Minibinder variants against an ABM domain-containing protein

The binder covered a mostly helical surface of an ABM domain-containing protein, where methionine, valine and leucine side chains lay among glycines and polar residues. Two helices of the 65-residue minibinder faced this surface.

Target sequence: MEKTIQHSVLIKIPEGRLEEFKQIATEVLKLVREKDTETLKYDWFLNSDQTECEIHEEYKSSEAIMKHVTNLGGTLQKLLTDFPSERFAVYGDPSPQLQEMLKGVGAKFYTFFQGLD

Starting binder sequence: SMTREERKAQQQRRMKFYIRIIESLIEQITEVIEDGGGDRPRLDQLLLELAFTIQLLIIVANIKV

Here is the predicted structure of the unmutated complex.
Amino acid sequence: MEKTIQHSVLIKIPEGRLEEFKQIATEVLKLVREKDTETLKYDWFLNSDQTECEIHEEYKSSEAIMKHVTNLGGTLQKLLTDFPSERFAVYGDPSPQLQEMLKGVGAKFYTFFQGLD
Amino acid sequence: SMTREERKAQQQRRMKFYIRIIESLIEQITEVIEDGGGDRPRLDQLLLELAFTIQLLIIVANIKV
């Protein structure tokens, strides 16, 4: 089995727009639940004053990431247009093609060092 | 932090970067089709990469600067 790829996104939520953010976030998660069979994790975390959200994602493969982005299409575009990411991070061994494409959006890449197995 | 002019320049550079990738993908897709289209796994992969790259271009283009 190909090793999984993890991804994290940090989004800052402008004052007064929290409910709008929660609405689009719910729509995105629904689409992932309905359409993405190779998305293994898609968890949303708010900080204590709810001014920041981190999305922690895990994918079966580089192909799964490409399918996820394509499947969500305009809904993902709306999320990232209305609430731009402050940081994109990728963990694992993405394919050279995926890595090259994600450099264009400023992704930072981290290779596995060690873990609990 | 970046100025507005720096963010605009970065956006333009990133858009041009994705345009070059799209052009290369279209060329590769054309070659597969001209060879008869029999390599379906490669064609399917190139089409997925094209769709993905177009999504990234749209995201970059829609960033408000």
């Amino acid at each position: 089995m190909e090793k999984t790829i993890q991804h994290s996104v940090l989004i800052k939520i402008p004052e007064g727009r929290l409910e709008e953010f929660k609405q689009i976030a719910t729509e995105v998660l629904k689409l992932v639940r309905e359409k993405d069979t190779e998305t293994l994790k898609y968890d949303w975390f708010l900080n204590s004053d709810q001014t920041e959200c981190e999305i922690h994602e895990e994918y079966k493969s580089s192909e799964a990431i490409m399918k996820h982005v394509t499947n969500l299409g305009g809904t993902l575009q709306k999320l990232l247009t209305d609430f731009p990411s402050e940081r994109f991070a990728v963990y694992g061994d993405p394919s050279p093609q995926l890595q090259e494409m994600l450099k264009g959006v400023g992704a930072k890449f981290y290779t596995f060092f060690q873990g609990l197995d | 932090s970046m100025t507005r002019e720096e963010r605009k320049a970065q956006q333009q550079r990133r858009m041009k970067f994705y345009i070059r990738i799209i052009e290369s993908l279209i060329e590769q897709i054309t070659e597969v089709i001209e060879d008869g289209g029999g390599d379906r796994p490669r064609l399917d992969q190139l089409l997925l990469e094209l769709a993905f790259t177009i999504q990234l271009l749209i995201i970059v283009a829609n960033i408000k600067v």

All structures and outcomes here came from computational prediction, and none was measured in an experiment. Each design was made from, and compared with, the best one so far, called the incumbent. Residues belong to the binder unless marked as the target's.

1. Q55H and L56R, both in helix 2, brought a large predicted loss. Q55 had hydrogen-bonded to target Q77 and L56 had rested on target M101, but the variant could not be placed reliably. A charge beside that methionine may be costly, though the two changes were not separated.

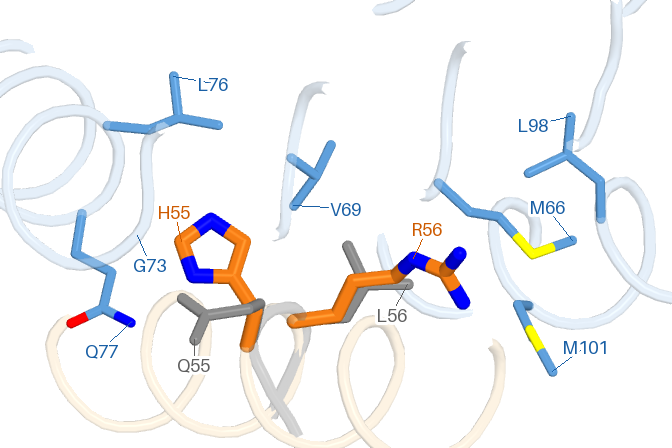
Q55H and L56R overlaid on the earlier pose near target V69, Q77 and M101, with old side chains gray, new ones orange and target residues blue. Each close-up shows one of several predicted models, with close polar atoms joined by dashes; the discussion ignores those that don't recur across predictions.

2. With E49F and L56G, predicted binding was far weaker. E49 in helix 2 had lain against target M66, Q97 and M101, and no dependable arrangement emerged for the variant. Glycine removes a side chain and tends to destabilize helices, but the bulky phenylalanine could also have been responsible.

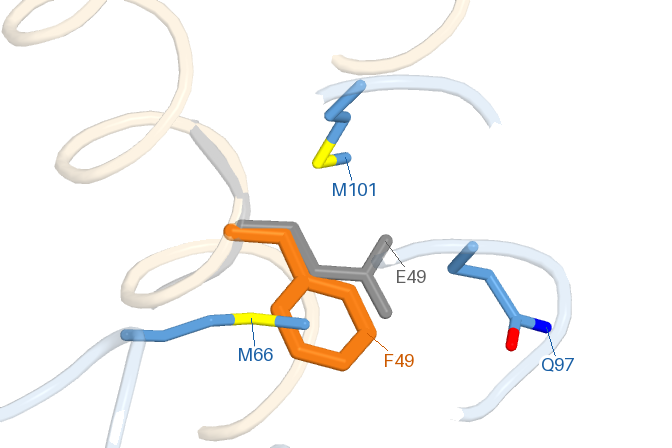
E49F superimposed on the earlier pose, beside target M66, Q97 and M101.

3. E49V with Q55S ranked about level with the incumbent and was not kept. Valine still touched target M66 and Q97, serine preserved the hydrogen bond to target Q77, and T53 picked up target M101. The negative charge at 49 therefore seemed dispensable in this pairing.

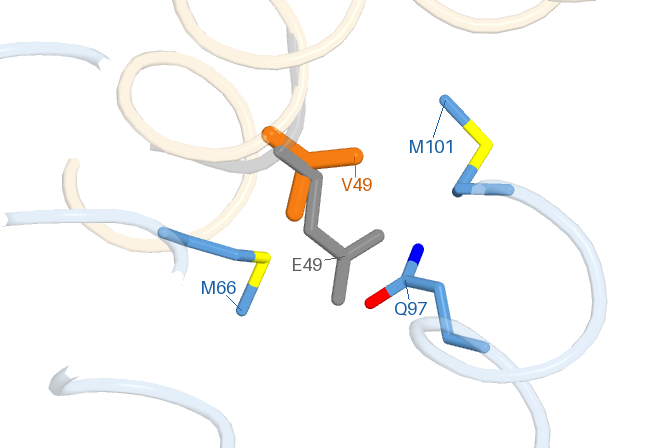
E49V with target M66, Q97 and M101.

4. L56F alone made no appreciable predicted difference, so the starting design stayed. The ring reached target V69, L102 and V105 in place of target M101, apparently an even exchange of nonpolar contacts.

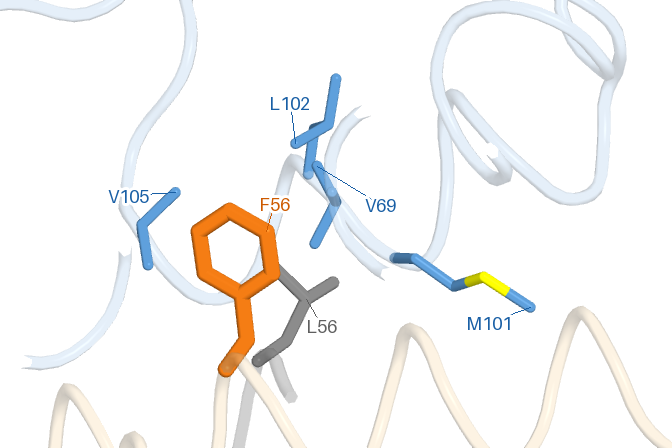
L56F among target V69, M101, L102 and V105.

5. Combining F52V with L56F gave a predicted gain and a new incumbent. At 52, in helix 2, valine retained target M66, V69 and M101 but gave up target L98 and L102, while F56 settled on target M101 and L102. Q55 added hydrogen bonds to the backbone of target V69 and G73. Since L56F alone had been neutral, the smaller residue at 52 probably made room for the ring one turn away.

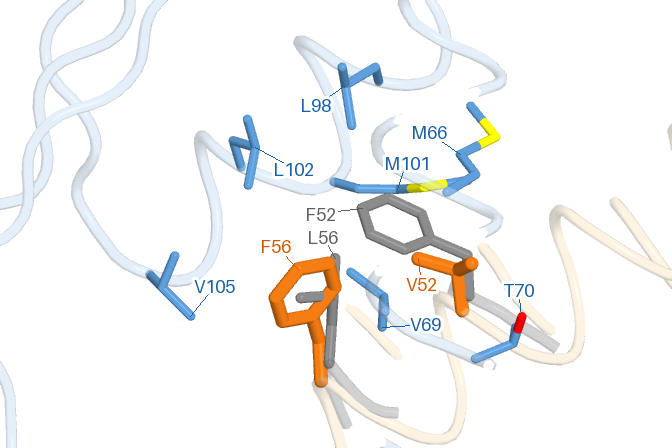
F52V and L56F facing target M66, V69, M101 and L102.

6. The design carrying I21K and F56R ranked far lower. I21 in helix 1 had touched target E100, and F56 had covered target M101 and L102; the variant's placement was uncertain. A second large loss with arginine at 56 suggested that this nonpolar patch tolerates charge poorly, although arginine was never tested alone.

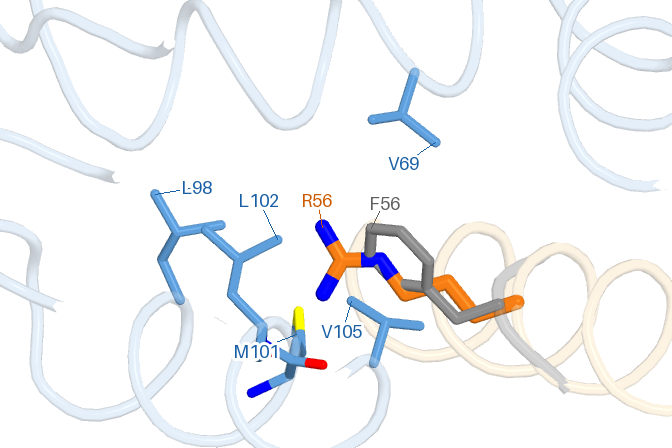
F56R laid over the earlier pose, near target V69, M101, L102 and V105.

7. L48V was expected to hurt. Leucine in helix 2 had leaned on target M66 and K67, whereas valine only grazed the methionine. The shorter side chain probably lacked the reach for this edge of the site.

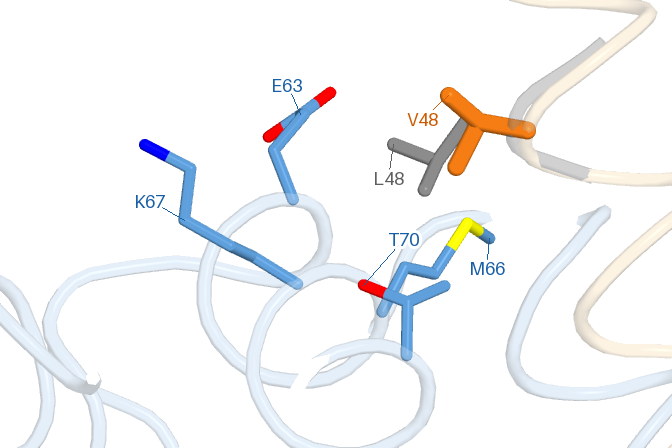
L48V opposite target E63, M66, K67 and T70.

8. R14E together with Q45L weakened predicted binding. R14 in helix 1 had contacted target G104 and V105 and hydrogen-bonded to the glycine's backbone. Glutamate, which cannot donate such a bond, hardly reached the glycine. Position 45 was marginal before and after, making R14E the likelier, though unproven, cause.

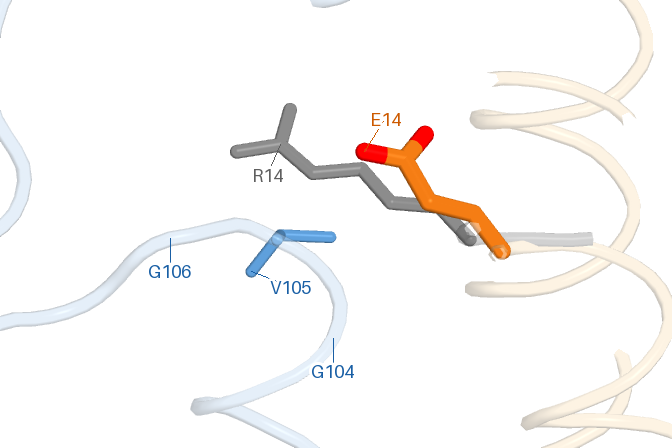
R14E near target G104, V105 and G106.

9. F17H and Q55L ranked higher, and both were carried forward. Histidine in helix 1 kept the contact with target E100 and added a hydrogen bond to its backbone. Leucine lost the glutamine's hydrogen bonds but still lay against target V69, G73 and Q77. Either the new bond or the easier burial of a nonpolar side chain could explain the gain.

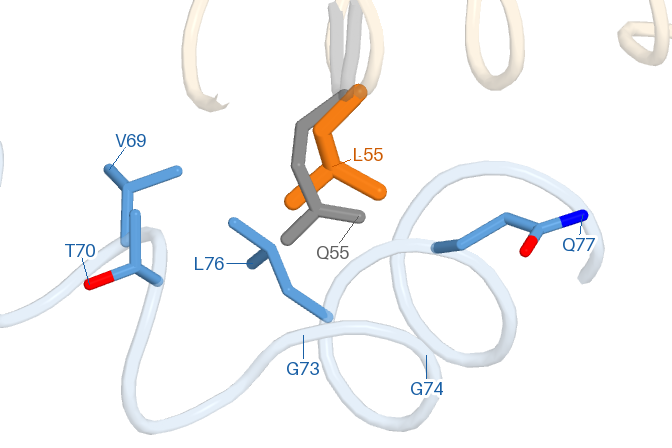
Q55L alongside target V69, G73 and Q77.

10. A large predicted loss followed from Y18L with V52F. Y18 in helix 1 had hydrogen-bonded to the backbone of target M101 and V105, while leucine touched only target G104. The restored F52 reached target L98 and L102, and F56 shifted from target M101 and L102 to target V69 and V105. This design alone could not apportion the loss.

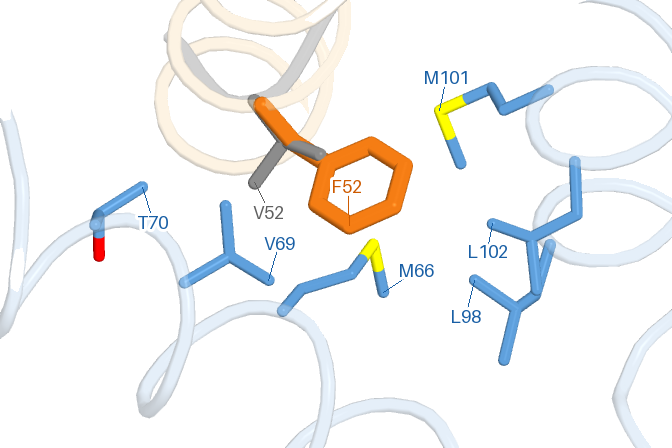
V52F amid target M66, V69, L98, M101 and L102.

11. I58R left predicted binding essentially unchanged and was not adopted. Like isoleucine, arginine at this helix 2 position contacted target Q77. It also formed a hydrogen bond there, perhaps worth little in competition with water.

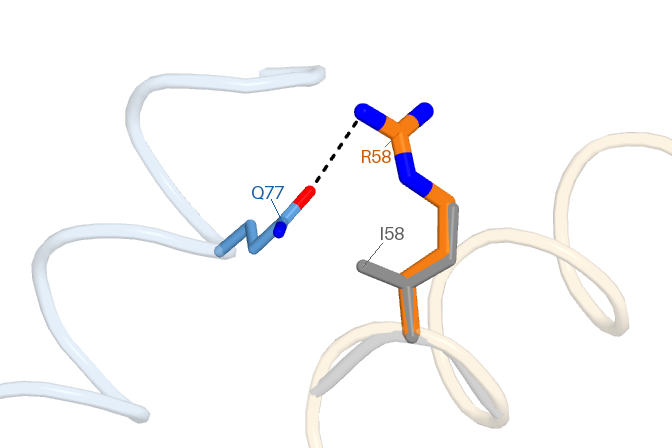
I58R next to target Q77.

12. V52F by itself was expected to make a weaker binder. Phenylalanine again added target L98 and L102 to the valine's contacts, but F56 left target M101 for target V69 and V105. The two rings seemed to compete for one patch, so broader contact at 52 did not improve the whole interface.

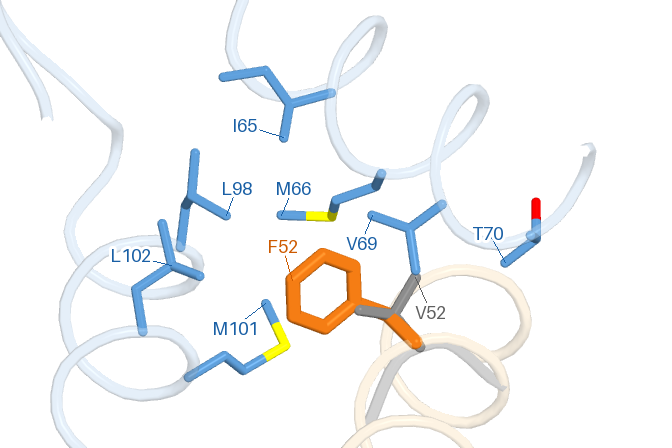
V52F shown with target M66, V69, L98, M101 and L102.

13. I58N plus I59L produced neither a predicted gain nor a loss, and the incumbent stood. Asparagine added a hydrogen bond to target Q77, while leucine met target Q77 and L80 just as I59 had. This end of helix 2 appeared tolerant.

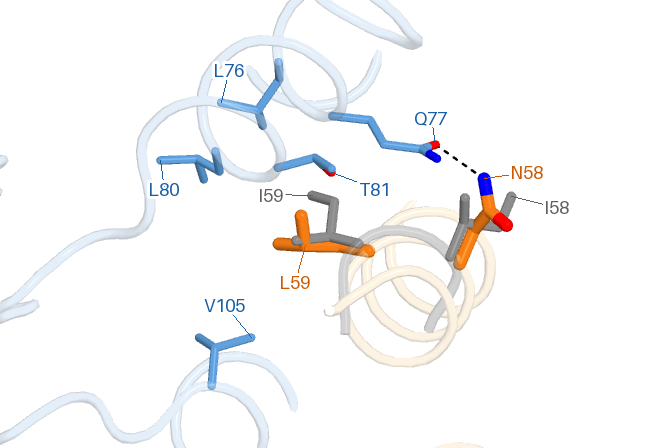
I58N and I59L near target L76, Q77, L80 and T81.

14. Y18L alone strengthened predicted binding and was kept. The tyrosine's backbone hydrogen bonds disappeared, as did that of R14, leaving L18 against target G104. Meanwhile H17 gained target K103, I21 gained target M101 and F56 gained target V69, so the smaller residue may have let its neighbors sit better. The large loss in design 10 thus seemed to reflect the combination with F52.

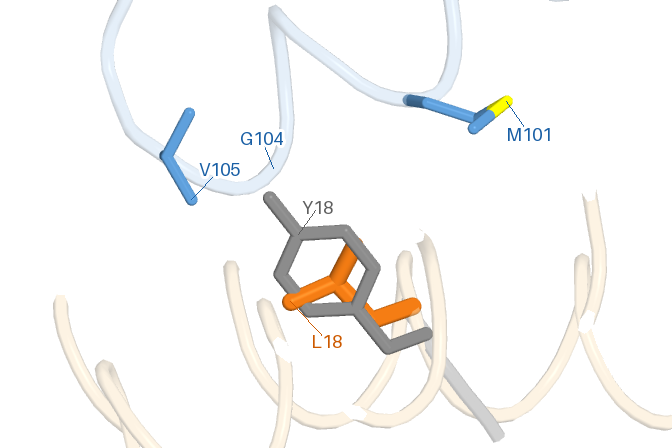
Y18L beside target M101, G104 and V105.

15. R14T and E49N were expected to hurt badly. R14 had touched target G104, and E49 had spanned target M66, Q97 and M101. Without a trustworthy model of the new complex, the contacts could not show which change mattered.

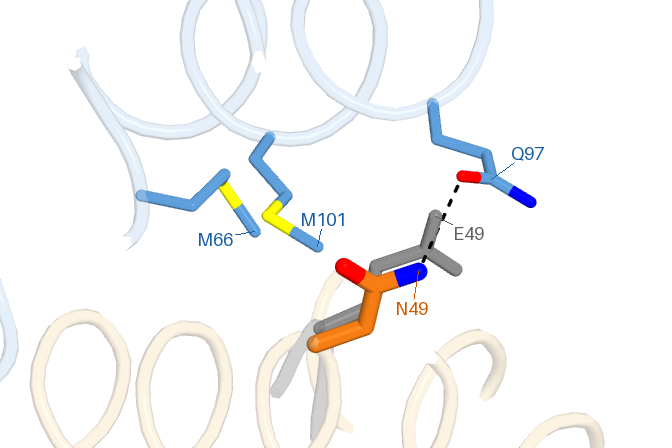
E49N placed on the earlier pose, with target M66, Q97 and M101.

16. E49A with V60W ranked far lower. Alanine kept target M101 but lost target M66 and Q97. Where V60 in helix 2 had made only glancing contact, tryptophan pressed on target V105 and hydrogen-bonded to the backbone of target G104. Lost reach at 49 or excess bulk at 60 may have outweighed those additions.

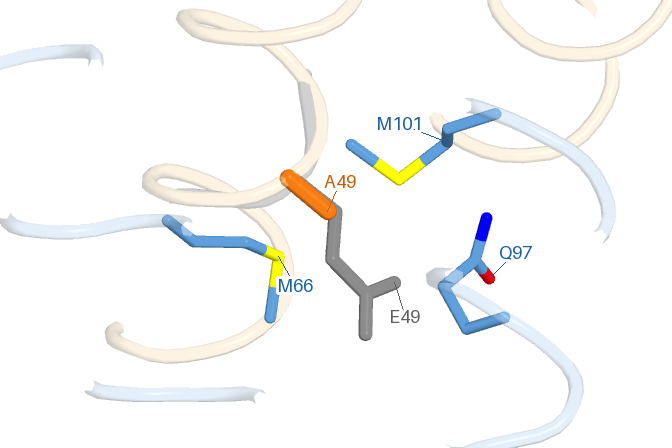
E49A facing target M66, Q97 and M101.

17. N62Q was predicted to be roughly neutral and was not retained. Asparagine had only brushed target Q77 and T81; the longer glutamine hydrogen-bonded to the first and rested on the second. Again, an extra bond to target Q77 brought no evident benefit.

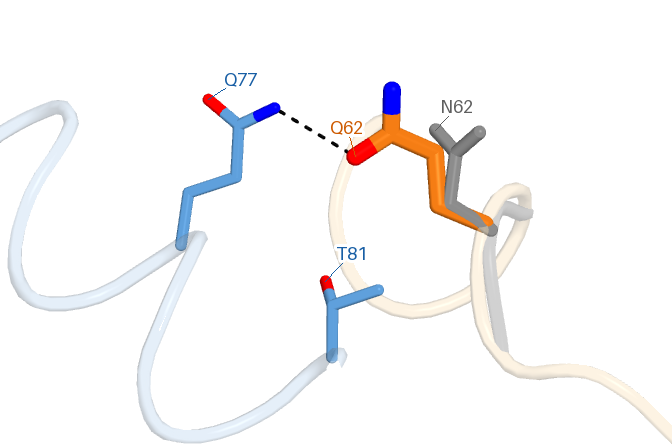
N62Q with target Q77 and T81.

The best overall was design 14, which carried F17H, Y18L, F52V, Q55L and L56F. It ranked far higher than the start, and its interface was modelled with confidence.

Final binder sequence: SMTREERKAQQQRRMKHLIRIIESLIEQITEVIEDGGGDRPRLDQLLLELAVTILFLIIVANIKV

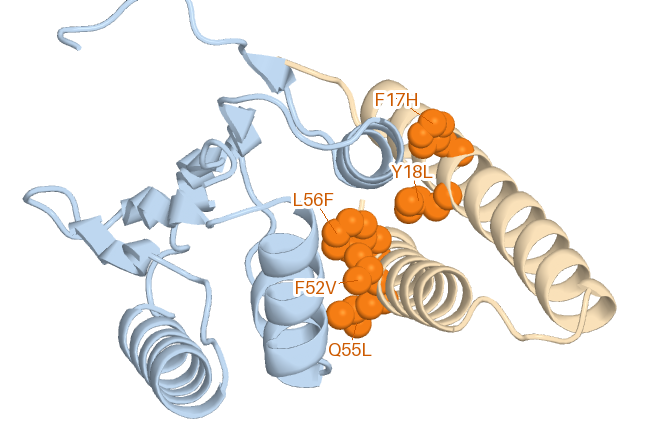
The final complex, with the target pale blue, the binder pale orange and side chains that differ from the start as orange spheres.

The predictions favored a nonpolar center on helix 2, with a small valine at 52 and a phenylalanine at 56 together covering target M66, V69, M101, L102 and V105. Nearby, they preferred leucine's reach at 48 and accepted glutamate or, in one pairing, valine at 49. On helix 1 they favored leucine at 18 against target G104, provided 52 was valine, with R14 and I21 retained. Histidine at 17, bonded to the backbone of target E100, and leucine at 55, over target G73, were favored as a pair. Isoleucine or leucine served at 59, and added hydrogen bonds from 58 or 62 to target Q77 made little difference.

The clearest things to avoid were a second ring at 52 beside F56 and shortening 48 to valine. Arginine or glycine at 56, phenylalanine, asparagine or alanine at 49, lysine at 21, tryptophan at 60 and replacement of R14 also accompanied predicted losses, though each was seen only alongside another change.